Scientist: The surface our binder covers is a largely hydrophobic patch of strands and flanking loops on a molluscan protein, cysteine-rich DPF motif domain-containing protein 1.

The target sequence is: MADDKQHDRRVFSCTTCDFTVDYHYKGRKPPFANCILLHEECYVLKDPFSTSGGFVTVGGLCSMCNRDVCLSNGCSLFYTQRFCTNCSVKHIQEFPHELQQEIMHKLKS

The starting 65-residue minibinder is: MLEELERRAKRKGRRIAEYLKSLGAKSLTFFFPLPDGRVFEVYIVPDGDIEEQIRLVEEEVRREQ

The two are predicted to dock like this:
Amino acid sequence: MADDKQHDRRVFSCTTCDFTVDYHYKGRKPPFANCILLHEECYVLKDPFSTSGGFVTVGGLCSMCNRDVCLSNGCSLFYTQRFCTNCSVKHIQEFPHELQQEIMHKLKS
Amino acid sequence: MLEELERRAKRKGRRIAEYLKSLGAKSLTFFFPLPDGRVFEVYIVPDGDIEEQIRLVEEEVRREQ
Repeated sequence: MADDKQHDRRVFSCTTCDFTVDYHYKGRKPPFANCILLHEECYVLKDPFSTSGGFVTVGGLCSMCNRDVCLSNGCSLFYTQRFCTNCSVKHIQEFPHELQQEIMHKLKS
Repeated sequence: MLEELERRAKRKGRRIAEYLKSLGAKSLTFFFPLPDGRVFEVYIVPDGDIEEQIRLVEEEVRREQ
């Protein structure tokens, strides 16, 4: 199996929408941030306006299907972990009843 | 002095709005370090009132000082 370390470009693409961006770090502990441990793995950019360890998260992974999703309310939701909209609908019975109403409303346009 | 702080928050809010547009982003979460070592987490969208969100961050920074 070939080592793909050389394909070089760190690109995040949301599987639900057309958002695509080059990211600086993927993980829970950005090396350019001050002693911060993110709750879950995120795609991270340096904050272009900060000199003191600020950063930006642009997306993460769905905890059920492991697909890349951005933070937009139409693409994912966070409840203890991040879930893409498709998985949240597919597994809607696994969420608290109050959250089920929110999930249903996100899909009715 | 308060007016100068307000002016800086407004300018930063515009720069952040331009940044989101330049990326084509539907949303981003900014993590702003506070003086006490905590990080203030702000969910930002292009159509939101970003200047108001940045003003609130700056008020939180001032409150912690």

Colleague: Every structure and binding effect here is computed, not measured. The binder's first strand pairs with target F55 and T57, while its first helix lies against target P48 and F49. Each step is compared with the baseline, the best design so far.

Scientist: Binder R15 and I16, in that helix, both touch target F49. Would R15Y+I16T bind better or worse?

Colleague: Worse, by prediction. Both positions still touch target F49, and T16 hydrogen-bonds to target D47, but binder Y19 leaves target P48. The polar contact may not repay lost hydrophobic packing.

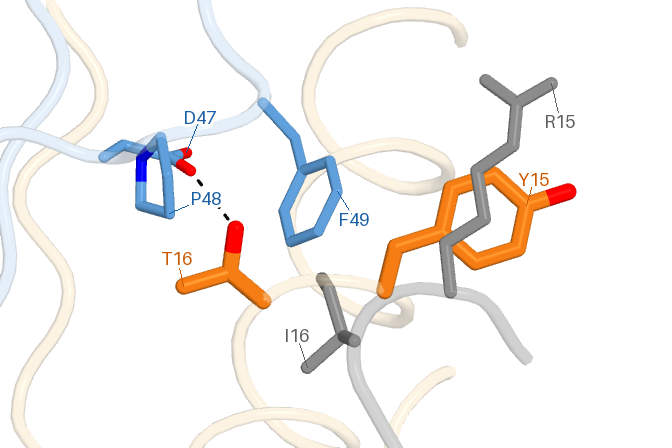
R15Y and I16T beside target D47, P48 and F49, with old side chains gray, new ones orange and target residues blue. In every panel, a dashed line is a polar contact in that particular model; the text goes by what most predictions agree on, which may be fewer bonds.

Scientist: Binder L23 grazes target F19, T20 and V21, and binder P33 rests against target G53 and G54. Could L23F+P33A weaken the interaction?

Colleague: Yes, a severe weakening is predicted. No reliable pose emerges, so contacts cannot say which swap is responsible.

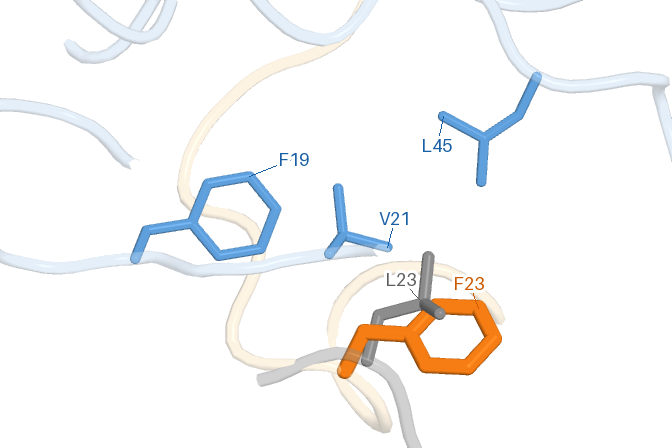
L23F near target F19, V21 and L45.

Scientist: Binder K12 has no steady partner, T29 pairs with target T57, and F31 covers target L38, F55 and T57. Does K12R+T29A+F31Y gain or lose affinity?

Colleague: It loses much of its predicted affinity. R12 forms a salt bridge with target D47 and A29 stays paired, but Y31 drops the backbone bond to target F55. Its hydroxyl may suit that hydrophobic patch poorly, though no swap is isolated.

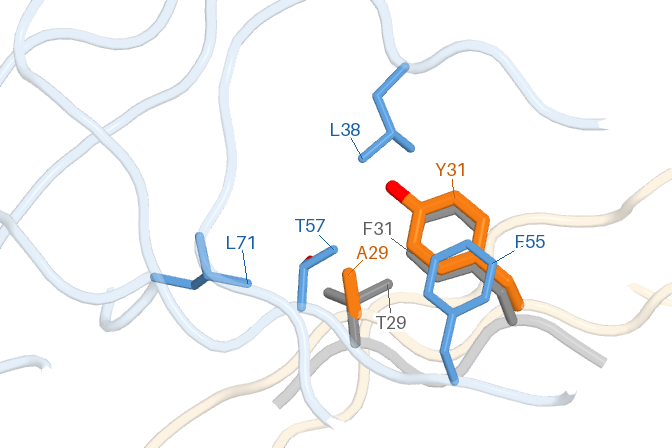
F31Y and T29A against target L38, F55, T57 and L71.

Scientist: Where the first helix ends, binder L23 and G24 both brush target F19. With L23M+G24S, is binding tightened or loosened?

Colleague: Greatly loosened in the model, with no dependable pose. Perhaps the turn needs glycine's backbone freedom.

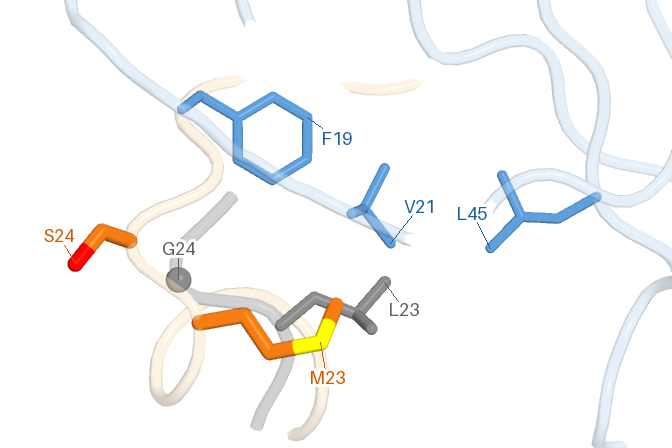
L23M and G24S near target F19, V21 and L45.

Scientist: Binder Y19 lies against target P48 and F49, and binder L28 against target V56. After Y19W+L28K, does it bind more or less avidly?

Colleague: Far less avidly, the prediction says, and its placement is uncertain. Lysine may bury a charge against target V56, or tryptophan may crowd the target's loop.

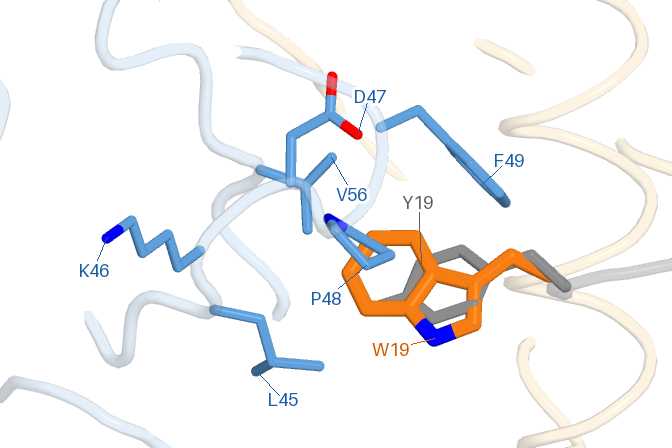
Y19W beside target L45, P48, F49 and V56.

Scientist: Binder I16 touches target F49, while L20 and, on the binder's second helix, E58 lack steady contacts. Would I16L+L20F+E58M bind better or worse?

Colleague: Better, as computed, so this becomes the baseline. L16 meets target D47 and V56, F20 reaches target L45, P48 and V56, and M58 has no steady partner. The ring plausibly fills hydrophobic space that leucine leaves empty, offsetting a lost backbone bond to target F55, but the swaps come together.

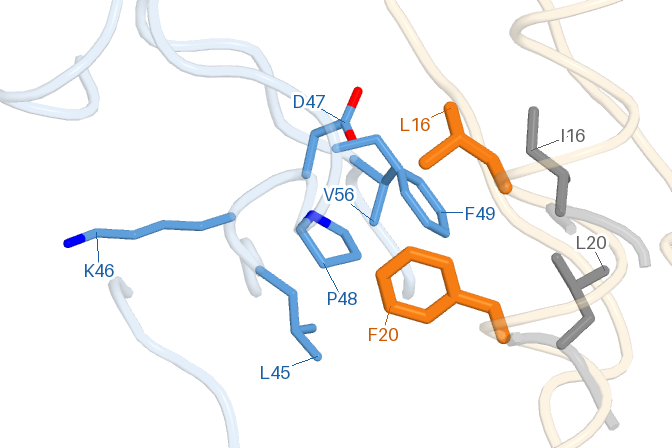
I16L and L20F among target L45, D47, P48, F49 and V56.

Scientist: Binder K12 now skims target D47, and L23 still skims target F19, T20 and V21. Could K12Y+L23W weaken the interaction?

Colleague: Yes, it is expected to. Y12 hydrogen-bonds to target D47, and W23 makes only glancing contact despite its size. The contacts don't explain the loss.

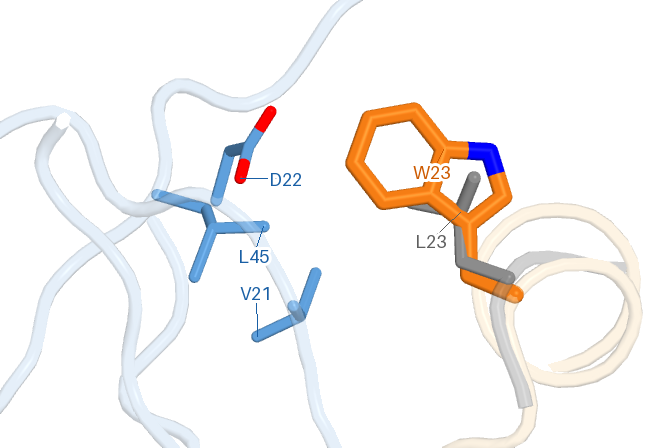
L23W near target V21, D22 and L45.

Scientist: Binder Y19 covers target P48 and F49, and T29 pairs with target T57. Tell me whether Y19D+T29Y gains or loses affinity.

Colleague: Predicted affinity falls sharply. Y29 stays paired and reaches target L71, but D19 hardly meets target F49, and binder F20 slips off target P48 and V56. A short, charged aspartate probably cannot replace a ring there.

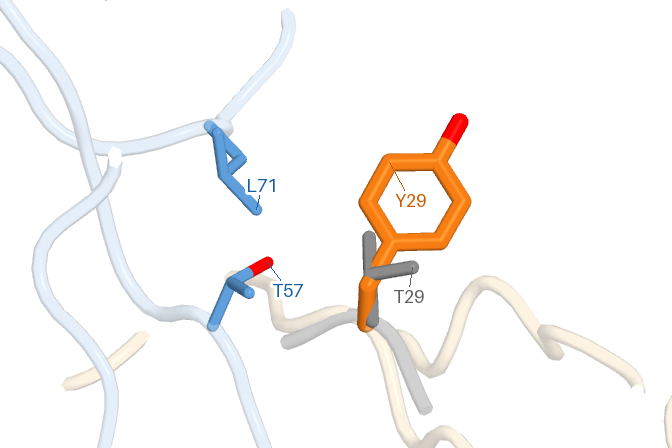
T29Y beside target T57 and L71.

Scientist: Binder Y19 and F20 share target P48, and loop residue S27 hydrogen-bonds to the backbone of target L71 and S72. With Y19F+F20L+S27V, is binding tightened or loosened?

Colleague: Much loosened, going by the model. The binder's F19 keeps tyrosine's contacts, V27 packs without those hydrogen bonds, and L20 holds only target V56, losing L45 and P48. Shrinking position 20 likely contributes.

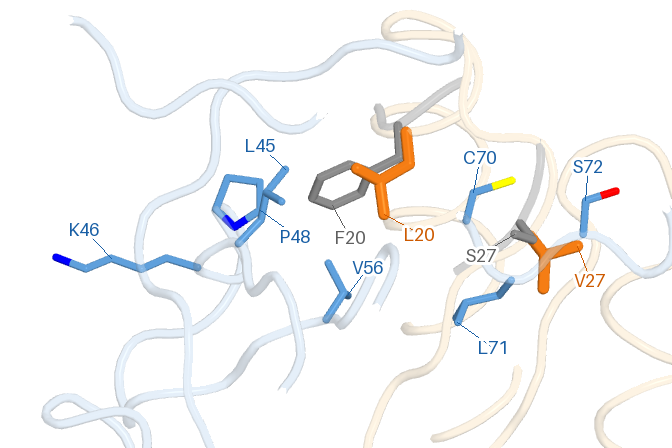
S27V and F20L with target L45, P48, V56, L71 and S72.

Scientist: Binder L2 has no steady contact, and L16 touches target D47 and V56. After L2M+L16I, is binding more or less avid?

Colleague: More avid, by prediction, and both swaps join the baseline. The restored I16 adds target F49, binder F31 regains its backbone bond to target F55, and P33 meets target G53 and G54. Isoleucine's branching may seat the helix better, though an indirect effect of M2 is possible.

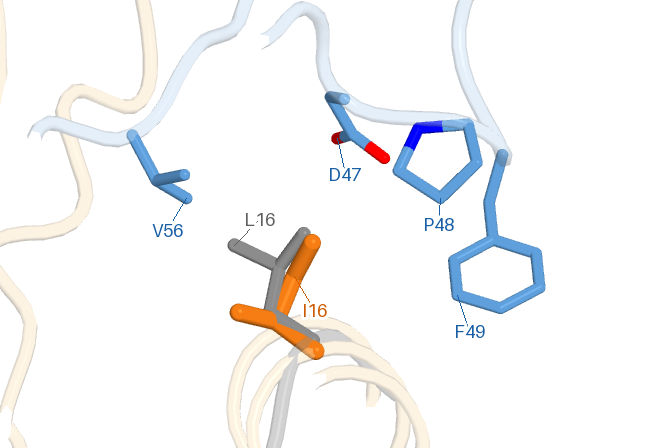
L16I against target D47, P48, F49 and V56.

Scientist: Binder Y19 touches target P48 and F49, S27 touches target L71 and S72, and F31 spans target L38, F55 and T57. Would Y19I+S27I+F31I bind better or worse?

Colleague: Far worse, as modelled. I27 keeps its neighbours, but I19 retains only target F49 and I31 only target F55. Isoleucine seems to lack the reach of either ring.

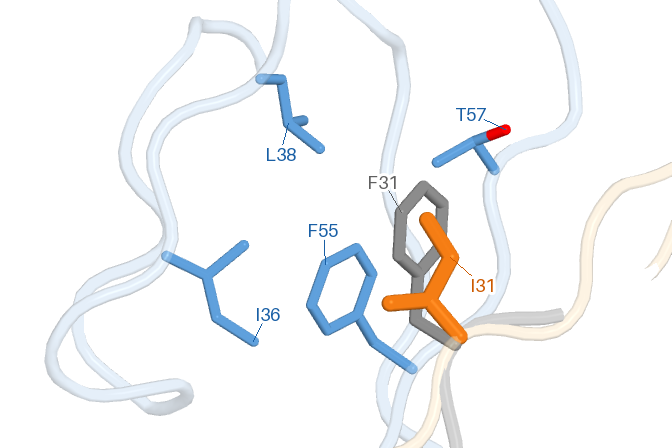
F31I beside target I36, L38, F55 and T57.

Scientist: Binder R15 leans on target F49, G24 grazes target F19, and F30 touches target V56. Could R15N+G24W+F30I weaken the interaction?

Colleague: Yes, drastically in the prediction, leaving no trustworthy pose to interpret. Replacing the loop glycine is again a suspect, as is trimming the other two side chains.

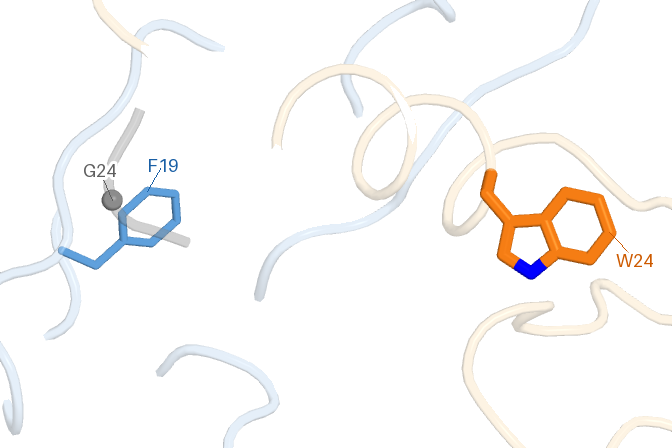
G24W near target F19, with the variant laid onto the baseline's pose.

Scientist: Binder F20 sits against target L45 and V56, while L23 brushes target F19, T20 and V21. Does F20E+L23V gain or lose affinity?

Colleague: Computed affinity drops steeply, and the binder cannot be placed reliably. Burying glutamate against leucine and valine would presumably be costly.

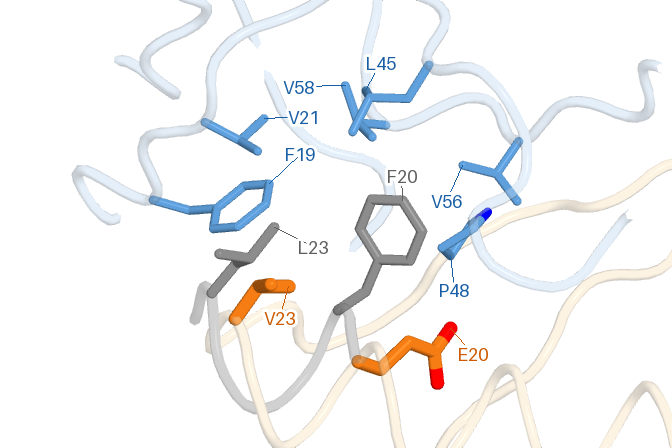
F20E and L23V near target F19, V21, L45 and V56.

Scientist: Binder M1 has no steady partner, and S27 rests against target L71 and S72. With M1S+S27A, is binding tightened or loosened?

Colleague: Tightened, by the look of the model, and both swaps enter the baseline. The contacts are unchanged and offer no explanation. Alanine may be easier to bury beside target L71, though S1 could contribute.

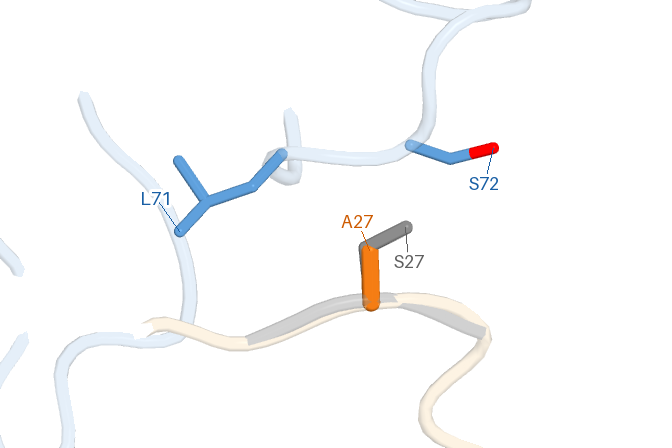
S27A beside target L71 and S72.

Scientist: Binder I16 touches target D47, F49 and V56, and loop residue A25 touches target F19. After I16M+A25L, does it bind more or less avidly?

Colleague: Less avidly, the computation suggests. L25 adds target V58, but M16 misses target F49, and binder F30 and F31 lose contacts along the target strand. The longer side chains may nudge the binder out of position.

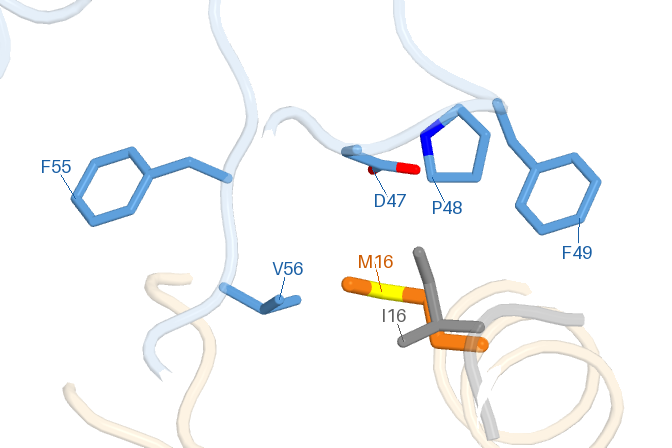
I16M among target D47, P48, F49, F55 and V56.

Scientist: On the binder's first strand, L28 touches target V56, F31 covers target L38, F55 and T57, and P33 meets target G53 and G54. Would L28T+F31I+P33D bind better or worse?

Colleague: Far worse, by prediction. Binder T28 and T29 add hydrogen bonds to target T57, but I31 keeps only its packing with target F55, and D33 has no steady contact. Polar bonds apparently cannot replace the lost packing.

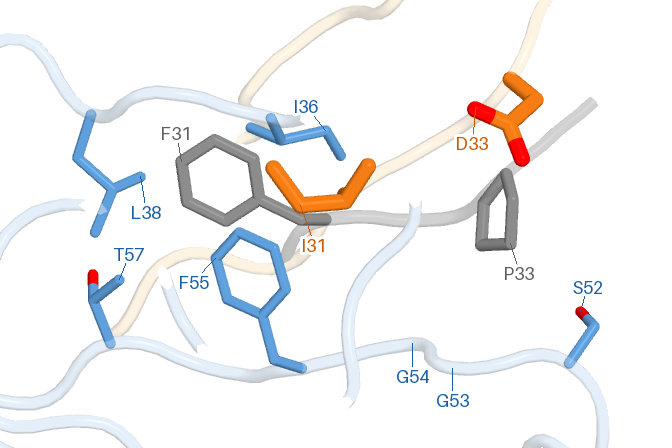
F31I and P33D with target L38, G53, G54, F55 and T57.

Scientist: Which design is best overall?

Colleague: The one carrying M1S+L2M+L20F+S27A+E58M. It is predicted to bind far better than the start, with a confidently modelled interface.

Its sequence is: SMEELERRAKRKGRRIAEYFKSLGAKALTFFFPLPDGRVFEVYIVPDGDIEEQIRLVMEEVRREQ

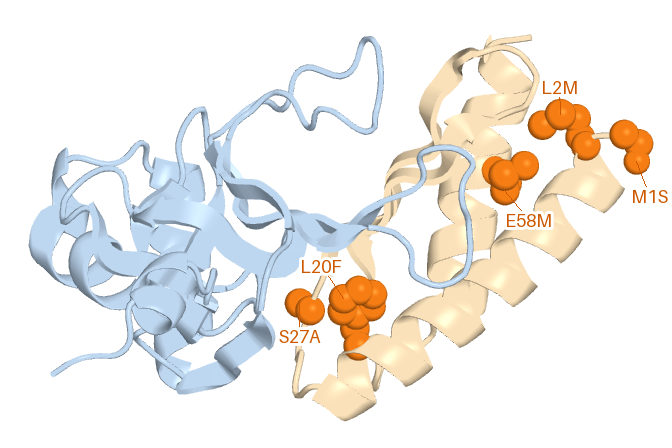
The final complex, with the target pale blue, the binder pale orange and side chains that differ from the start as orange spheres.

Scientist: So what does this target want from a binder?

Colleague: The predictions favor a paired strand surrounded by hydrophobic packing. Binder T29 and F31 make backbone bonds to target T57 and F55, with the F31 ring reaching target L38. Nonpolar L28 and F30 cover target V56, and P33 fits against target G53 and G54.

On the binder's helix, they favor branched I16 against target F49 and V56, aromatic Y19 over target P48 and F49, and aromatic F20 against target L45, P48 and V56. Binder K12 adds a salt bridge to target D47, and the binder's loop does best with small G24, A25 and A27.

They discourage charges at binder positions 19, 20, 28 and 33, smaller replacements for the interface rings, and extra bulk at 23 to 25. Since the swaps all come in groups, each single-position preference remains an inference.